Reshaping a helical minibinder against a heavy metal transport protein

The starting design is a 66-residue minibinder that lays its first and third helices against the strands of a heavy metal transport/detoxification protein from Micrococcales. The target sequence may represent one domain of that protein.

Target: MATVTALSVSGMHCNHCASSVTRELKAVDGVEEVIVELHANETSSVRVISDDPLPEDALRAAIDEAGYDVTGVEVLEDAVAAEYAQQAPARQAPHTLPIVRS

Starting design: SLPPSEDFKIHFQRTQYADFLIKEGGSREELEEAKKLIEKYRSETKNSQAKQLYDFYYRKIEEKLN

Structure prediction before any mutation:
């Protein structure tokens, strides 16, 4: 349904930093919401909510424009999509058809 | 590293039915029920990022209802 792209960002030390990152990310087409988990003097987490996966390069460019560094990217929609894929074949086989597969 | 990423993922998963209703055009009754569930989940967590997530979906439901 929705996608969350979790960005690990270094260099963010205060709420003004988080606001700058949020502003730059919201300017990217398709971004619906930005959630920041600030860890001063450490790696912070920035979560971007969108309907569809966004170009990683666009998100990295937005962080770079704000003046910080992306040290990692994880797309949670992949985890949700993998759950759907597991759910479709596995749930259908063991839940509704308790038969040996041929 | 970061506080529990798995905690946020659970909250994100809990909001996905609301996301479906918003995008596919759920009935008013369905949207009201989803809003109540979001309020409940928001009240149960101390995770500020999860609260922001629930607030986002609460706002999206309100927009759909109005």
């Amino acid at each position: 349904m929705a996608t969350v792209t979790a960005l690990s960002v270094s260099g963010m030390h205060c709420n003004h930093c988080a606001s700058s990152v949020t502003r730059e990310l919201k300017a990217v087409d398709g971004v619906e919401e930005v959630i920041v988990e600030l860890h001063a003097n450490e790696t912070s987490s920035v979560r971007v909510i969108s309907d569809d996966p966004l170009p990683e390069d666009a998100l990295r460019a937005a962080i770079d424009e704000a003046g910080y560094d992306v040290t990692g990217v994880e797309v949670l929609e992949d985890a949700v999509a993998a759950e759907y894929a597991q759910q479709a074949p596995a749930r259908q086989a063991p839940h509704t058809l308790p038969i040996v597969r041929s | 590293s970061l506080p529990p990423s798995e905690d946020f993922k659970i909250h994100f998963q809990r909001t996905q039915y609301a996301d479906f209703l918003i995008k596919e055009g759920g009935s008013r009754e369905e949207l009201e029920e989803a809003k109540k569930l979001i309020e409940k989940y928001r009240s149960e967590t101390k995770n500020s990022q999860a609260k922001q997530l629930y607030d986002f979906y609460y706002r999206k439901i309100e927009e759909k209802l109005n």

On helix 1, the binder's Phe8 rests against target Ile35 and Arg47, and Phe12 against target Ala2 and Val4. Binder Gln16 and Lys23 hydrogen-bond to the backbone at the target's N-terminus, and Lys23 also forms a salt bridge with target Asp51. On helix 3, Gln49, Gln52 and Leu53 gather around target Ile35, Phe56 covers target Glu32, Glu33 and Ile49, and Arg59 pairs with target Glu33.

Every structure and binding effect described here is predicted by computation, not measured. Each trial applies swaps to the binder and is compared with the baseline, the best design so far.

The first trial, Phe8Tyr with Leu53Ile, ranks worse than the start. Both original side chains touch target Ile35, and the variant cannot be placed reliably. Tyrosine adds a hydroxyl and isoleucine branches close to the backbone, so either might disturb a close nonpolar fit.

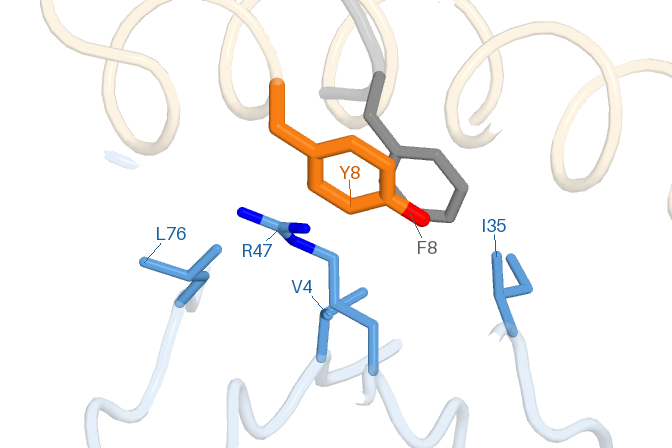
Phe8Tyr beside target Val4, Ile35, Arg47 and Leu76, with the old side chain gray, the new one orange and the target's residues blue. Only one of the repeated predictions is pictured each time, with dashes for its possible hydrogen bonds; the discussion ignores those that don't recur across predictions.

With Phe20Ile, Gln52Asn and Tyr57Arg, predicted binding is far weaker, and no dependable binding mode emerges. Binder Phe20 has no regular partner and Tyr57 only grazes target Ala2 and Ile49. Gln52 does lie against target Ile35, which the shorter asparagine may struggle to reach.

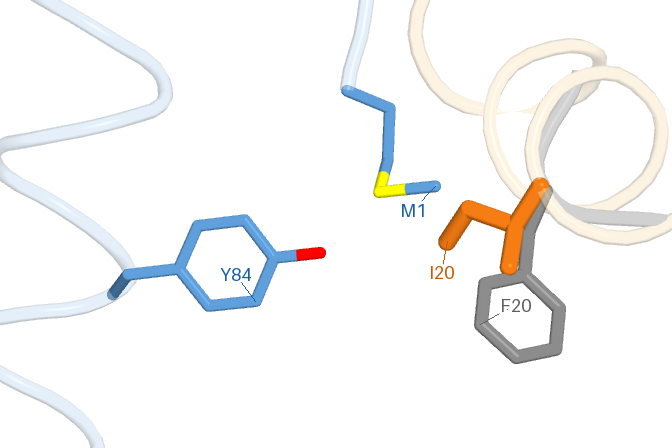
Phe20Ile, overlaid on the baseline pose, with target Met1 and Tyr84.

Phe20Lys with Gln52His ranks higher. Binder position 20 stays out of steady contact, whereas His52 keeps the contact with target Ile35 and also lies against and hydrogen-bonds to target Glu33. A flat ring bearing a hydrogen-bond donor plausibly suits this junction of nonpolar and acidic surface, although Lys20 may contribute too. Both swaps enter the baseline.

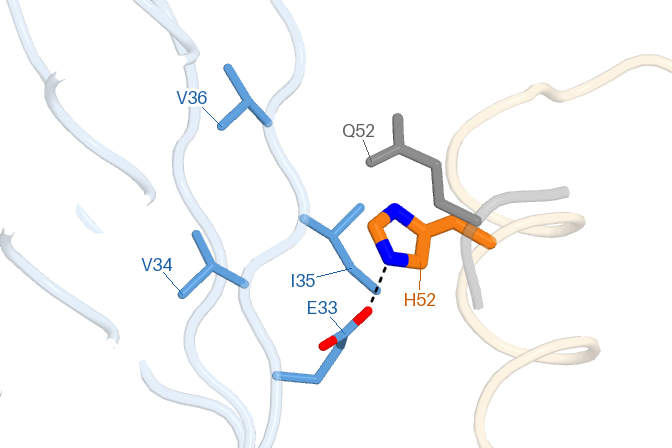
Gln52His beside target Glu33, Val34, Ile35 and Val36.

The next trial, Phe8Trp with Gln16Ile, underperforms badly in silico and leaves the binder's placement uncertain. In the baseline, Phe8 fits among target Val4, Ile35 and Arg47, where tryptophan may be too bulky. Isoleucine's side chain, meanwhile, cannot make the hydrogen bond from binder Gln16 to the backbone of target Ala2.

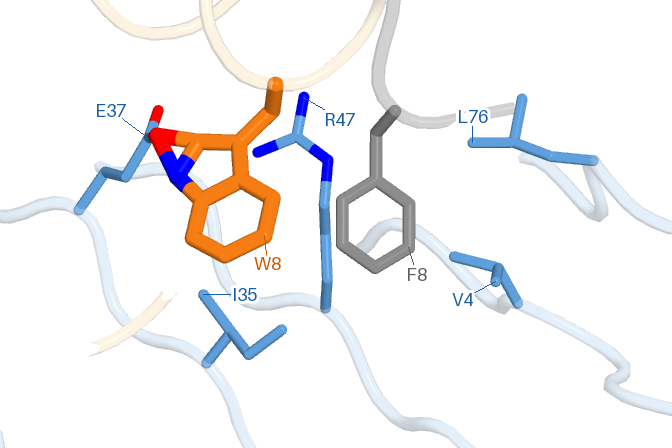
Phe8Trp among target Val4, Ile35, Glu37, Arg47 and Leu76.

Combining His52Gln with Arg59Lys gives a design that ranks lower. The restored glutamine touches only target Ile35, and Lys59 does not maintain the arginine's salt bridge. Both positions thus let go of target Glu33, which suggests that engaging this glutamate helps, without showing which loss matters more.

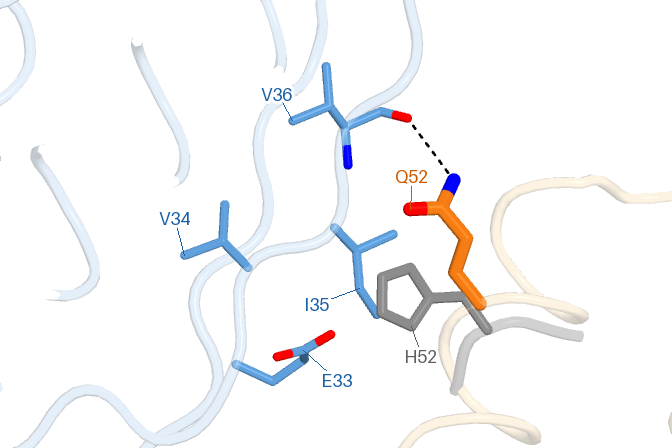
His52Gln beside target Glu33, Val34, Ile35 and Val36.

Lys23Arg, Gln49Ile and Lys60Arg together rank far worse, with no trustworthy model of the complex. The baseline's Lys23 and Lys60 form salt bridges with target Asp51 and Glu32, respectively, and arginine preserves their charge but changes their shape. Binder Gln49 spans target Ile35 and Glu37, a partly polar site that may suit a long amide better than a branched hydrocarbon.

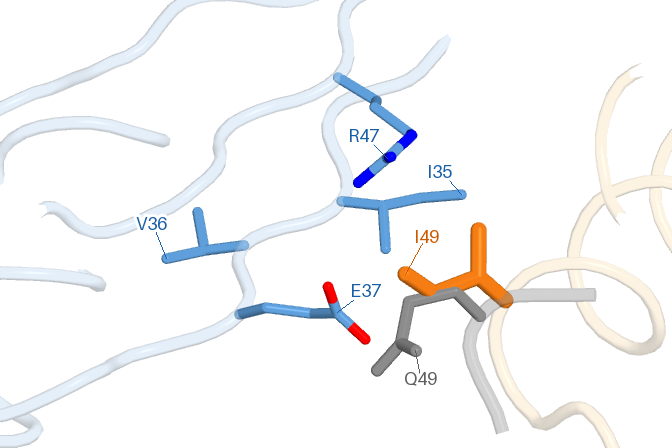
Gln49Ile beside target Ile35, Val36, Glu37 and Arg47.

Predicted binding is much weaker for Pro4Lys, Gln13Asp and Leu53His, and the pose is unresolved. Binder Pro4 merely brushes target Glu37 and Arg47, and Gln13 has no consistent contact. The likeliest cost is putting a polar ring where Leu53 meets target Ile35, though aspartate could also weaken helix 1.

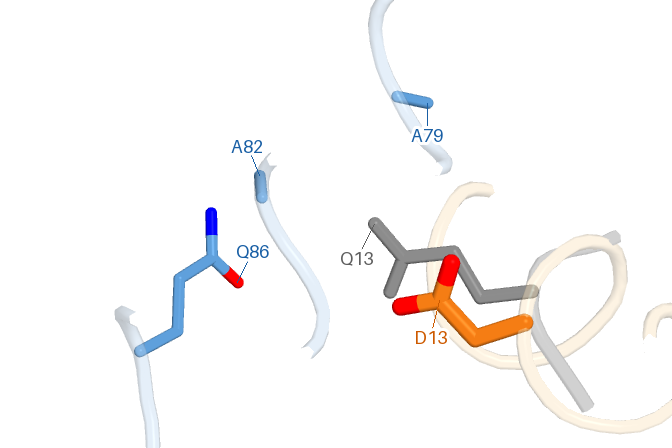
Gln13Asp, overlaid on the baseline pose, with target Ala79, Ala82 and Gln86.

A trial of Ser5Arg and Phe12Ile ranks far below the baseline and finds no clear seat on the target. Isoleucine may be too small to replace the ring of binder Phe12 over target Ala2 and Val4. Binder Ser5 lightly touches target Arg47, so an arginine there could also bring like charges together.

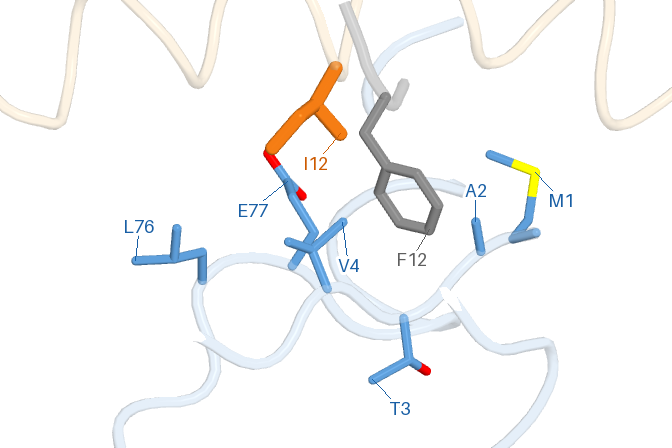
Phe12Ile near target Met1, Ala2, Thr3, Val4, Leu76 and Glu77.

Tyr57Glu with Arg59Tyr also ranks far lower, without a reliable pose. Tyrosine cannot reproduce the salt bridge between binder Arg59 and target Glu33, and Glu57 puts a charge near nonpolar target Ala2 and Ile49. The pair also makes helix 3 more negative, which probably suits this acidic face poorly.

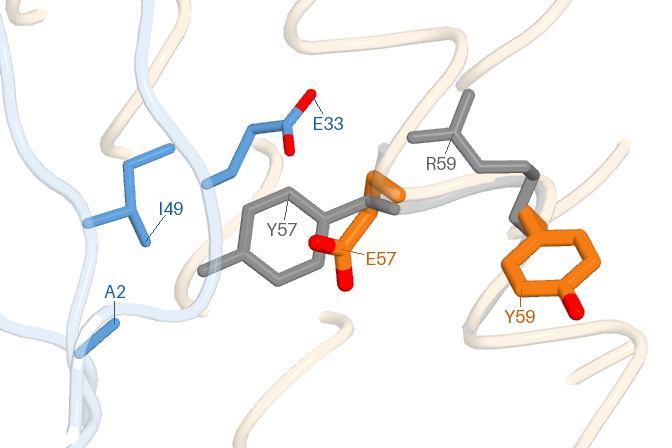
Arg59Tyr and Tyr57Glu, overlaid on the baseline pose, with target Ala2, Glu33 and Ile49.

The combination of Phe8Leu, Asp19Ser and Phe56Trp underperforms by a wide margin in silico, and its docking is uncertain. It shrinks the side chain facing target Val4, Ile35 and Arg47 and enlarges the one facing target Glu32, Glu33 and Ile49, so nonpolar character alone may not suffice. Binder Asp19 hydrogen-bonds to the backbone of target Ala2 but sits near the like charge of target Asp51; any relief from removing its charge is not evident.

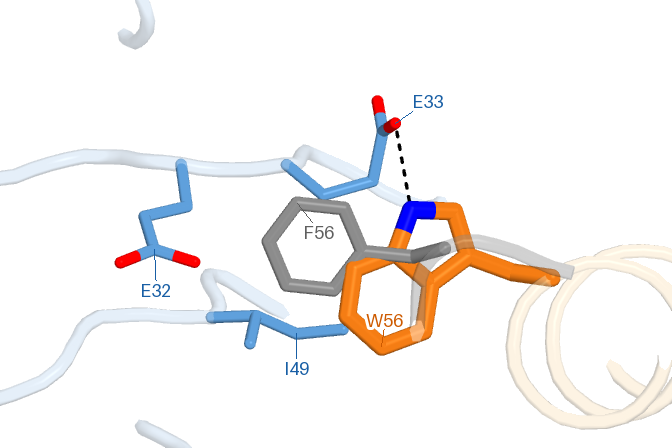
Phe56Trp beside target Glu32, Glu33 and Ile49.

When Gln16Lys is paired with Asp19Leu, predicted binding is far weaker, and no convincing complex forms in the model. Both original residues hydrogen-bond to the backbone of target Ala2. Leucine's side chain cannot do so and lysine offers different geometry, so the hold on the target's N-terminus probably loosens.

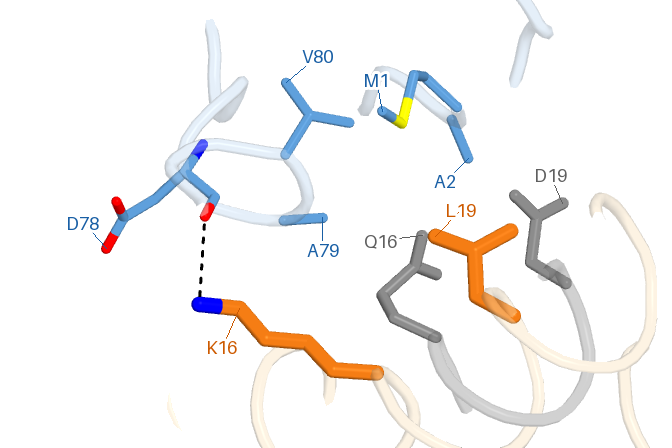
Gln16Lys and Asp19Leu with target Met1, Ala2, Asp78, Ala79 and Val80.

Gln16Leu, His52Asn and Phe56Met rank much worse as a set, with the binder's position left in doubt. They remove the amide that bonds to target Ala2, the ring that bridges target Glu33 and Ile35, and the ring over target Ile49. With both contact helices altered, no single swap can be blamed.

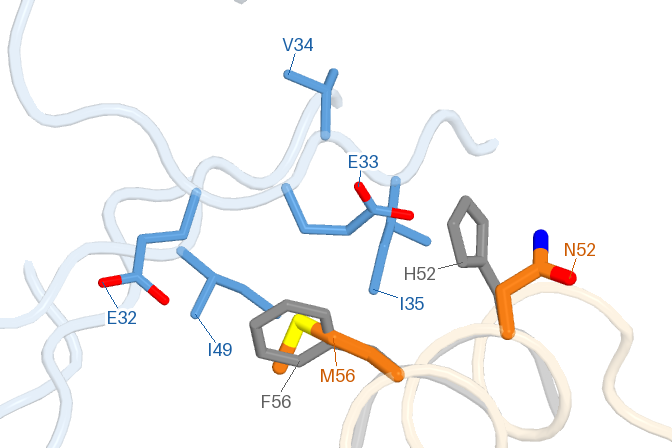
Phe56Met and His52Asn, overlaid on the baseline pose, with target Glu32, Glu33, Val34, Ile35 and Ile49.

The variant carrying Pro3Asn, Glu39Leu and Glu63Lys outperforms the baseline in silico. The pose shifts, yet none of these positions holds a steady contact before or after, so direct contacts do not explain the gain. Losing two glutamates and gaining a lysine may ease the approach to an acidic target. All three swaps are carried forward.

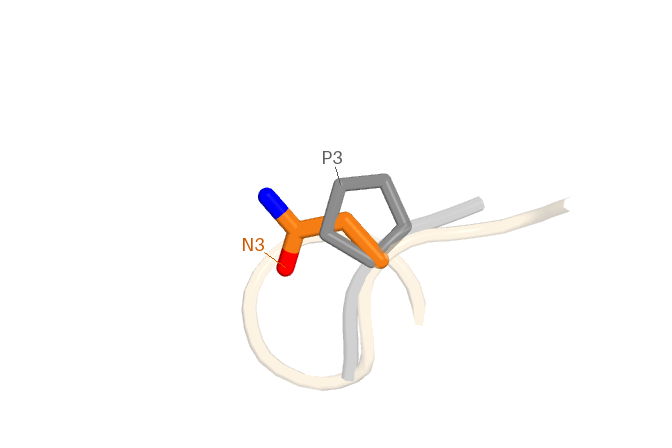
Pro3Asn, with the earlier binder overlaid on the new pose and no target residue near enough to draw.

Lys9Arg, His52Tyr and Lys60Asn together rank far lower. In the baseline, Lys9 forms a salt bridge with target Glu74 and leans on target Leu76; Arg9 only skims these residues and target Val80. Asn60 gives up the bridge to target Glu32, while Tyr52 keeps the histidine's contacts. The lost salt bridges are therefore the likelier cause. As the pose shifts, binder Asp19 settles against target Ala2 and Gln49 bonds to the backbone of target Val36, but these gains do not compensate.

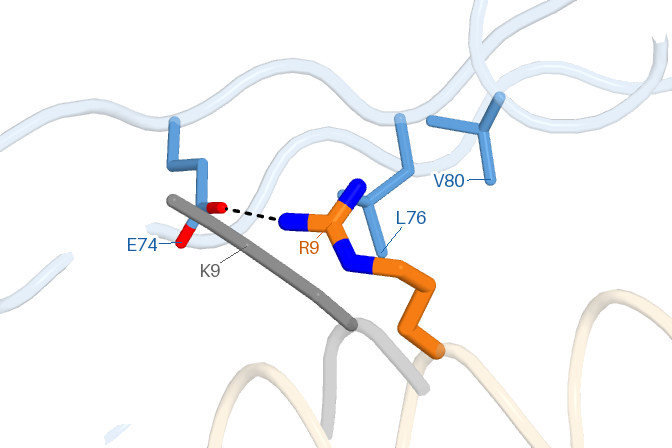
Lys9Arg beside target Glu74, Leu76 and Val80.

For Phe8Tyr with Tyr41Leu, predicted binding is much weaker, and the model cannot settle on a pose. This is the second setback involving Tyr8, consistent with a hydroxyl fitting poorly among target Val4, Ile35 and Arg47. Binder Tyr41, on helix 2, has no regular target partner, but replacing it could affect the binder's own fold.

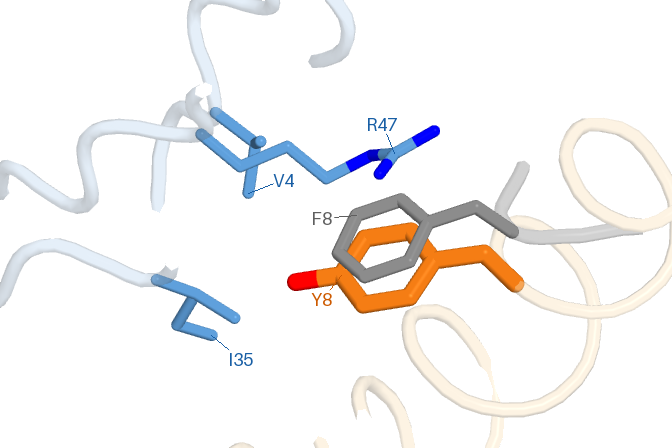
Phe8Tyr beside target Val4, Ile35 and Arg47.

A trial of Lys9Glu, Phe12Glu and Gln16Asn ranks far worse and yields no credible placement. Glu9 would face the like charge of target Glu74, and Glu12 puts a carboxylate where a ring covers target Ala2, Thr3 and Val4. Asn16 keeps the amide but may fall short of the target backbone.

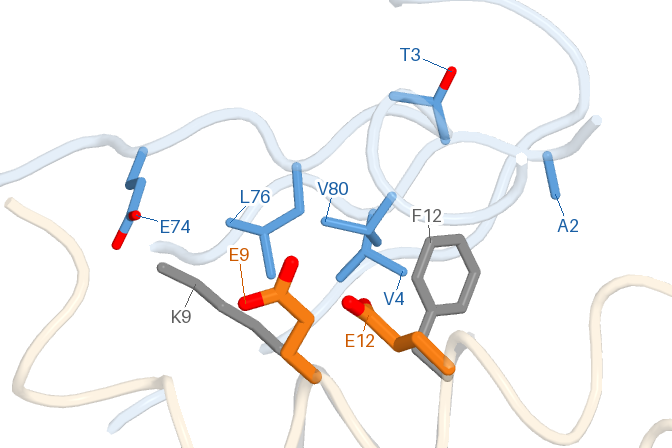
Phe12Glu and Lys9Glu, overlaid on the baseline pose, with target Ala2, Thr3, Val4, Glu74, Leu76 and Val80.

Arg14Lys with Ser48Pro ranks better. The pose shifts, but neither position engages the target consistently in either design, leaving the gain unexplained by their contacts. Proline often suits the first turn of a helix and might steady helix 3 just ahead of binder Gln49. Both swaps join the baseline.

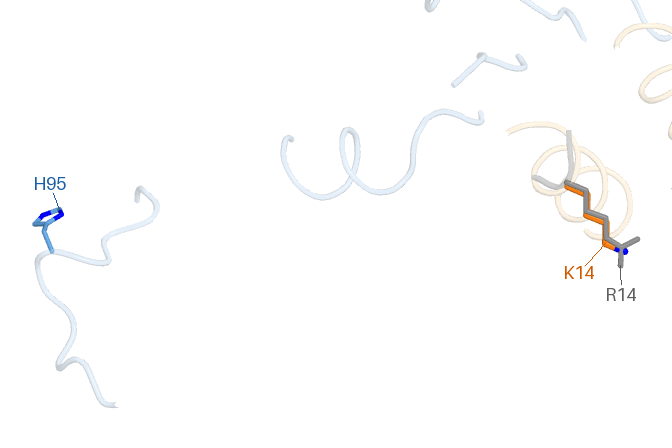
Arg14Lys with target His95.

Phe56Arg with Arg59Met underperforms heavily in silico, with no well-defined pose. In this baseline, Arg59 no longer keeps a contact with the target, so suspicion falls mainly on the loss of Phe56. Arginine might seem a match for target Glu32 and Glu33, but the ring probably serves better by covering their aliphatic portions together with target Ile49.

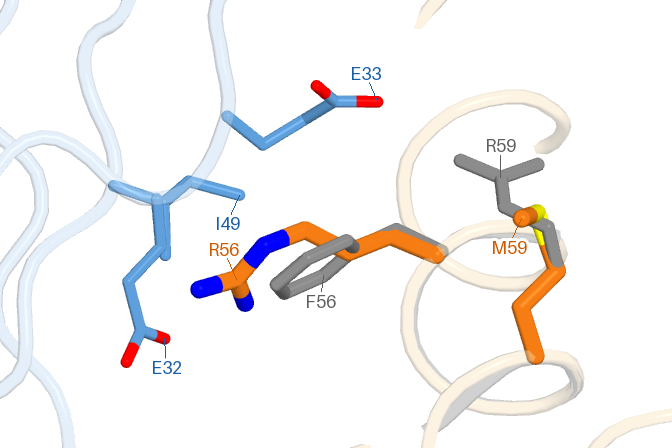
Phe56Arg and Arg59Met, overlaid on the baseline pose, with target Glu32, Glu33 and Ile49.

Lys9Ala with Gln49Asn ranks far lower, and the binder again lacks a secure placement. Alanine can neither pair with target Glu74 nor offer much surface to target Leu76. Asparagine may be too short to span target Ile35 and Glu37 as binder Gln49 does.

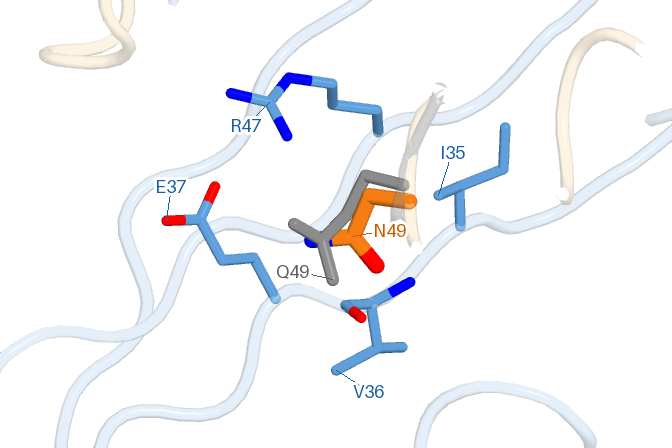
Gln49Asn, overlaid on the baseline pose, with target Ile35, Val36, Glu37 and Arg47.

The best design overall carries Pro3Asn, Arg14Lys, Phe20Lys, Glu39Leu, Ser48Pro, Gln52His and Glu63Lys. It ranks far higher than the start, and its interface is predicted with confidence. Among the new residues, only His52 is in steady contact with the target.

Final design: SLNPSEDFKIHFQKTQYADKLIKEGGSREELEEAKKLILKYRSETKNPQAKHLYDFYYRKIEKKLN

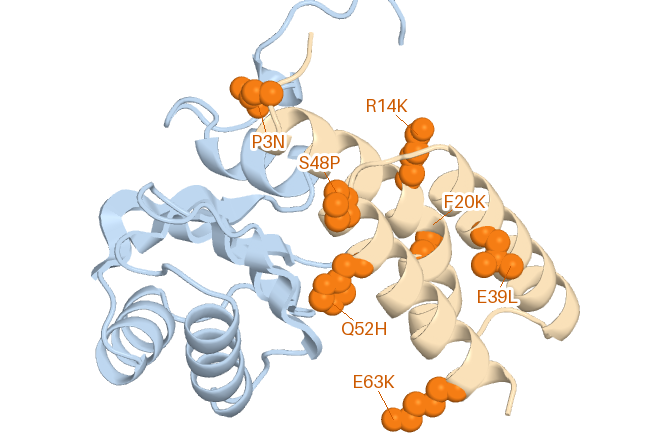
The final complex, with the target pale blue, the binder pale orange and the side chains that differ from the start as orange spheres.

Because every trial combines swaps, the preferences of single positions remain inferences. The predictions favor a nonpolar center made of binder Phe8, Phe12, Leu53 and Phe56, covering target Ala2, Val4, Ile35 and Ile49. Beside it, they favor a long amide at binder position 49 and, at 52, a hydrogen-bonding ring such as histidine that reaches both target Glu33 and Ile35. Binder Gln16 and Asp19 supply polar groups for the target's N-terminal backbone, while lysines at binder positions 9, 23 and 60 meet target Glu74, Asp51 and Glu32.

The predictions disfavor resizing the central phenylalanines, adding polar or charged groups to the nonpolar center, shortening the contacting glutamines, and replacing the salt-bridging lysines, even with arginine. They favor keeping that contact face largely intact and seeking further gains at positions outside it.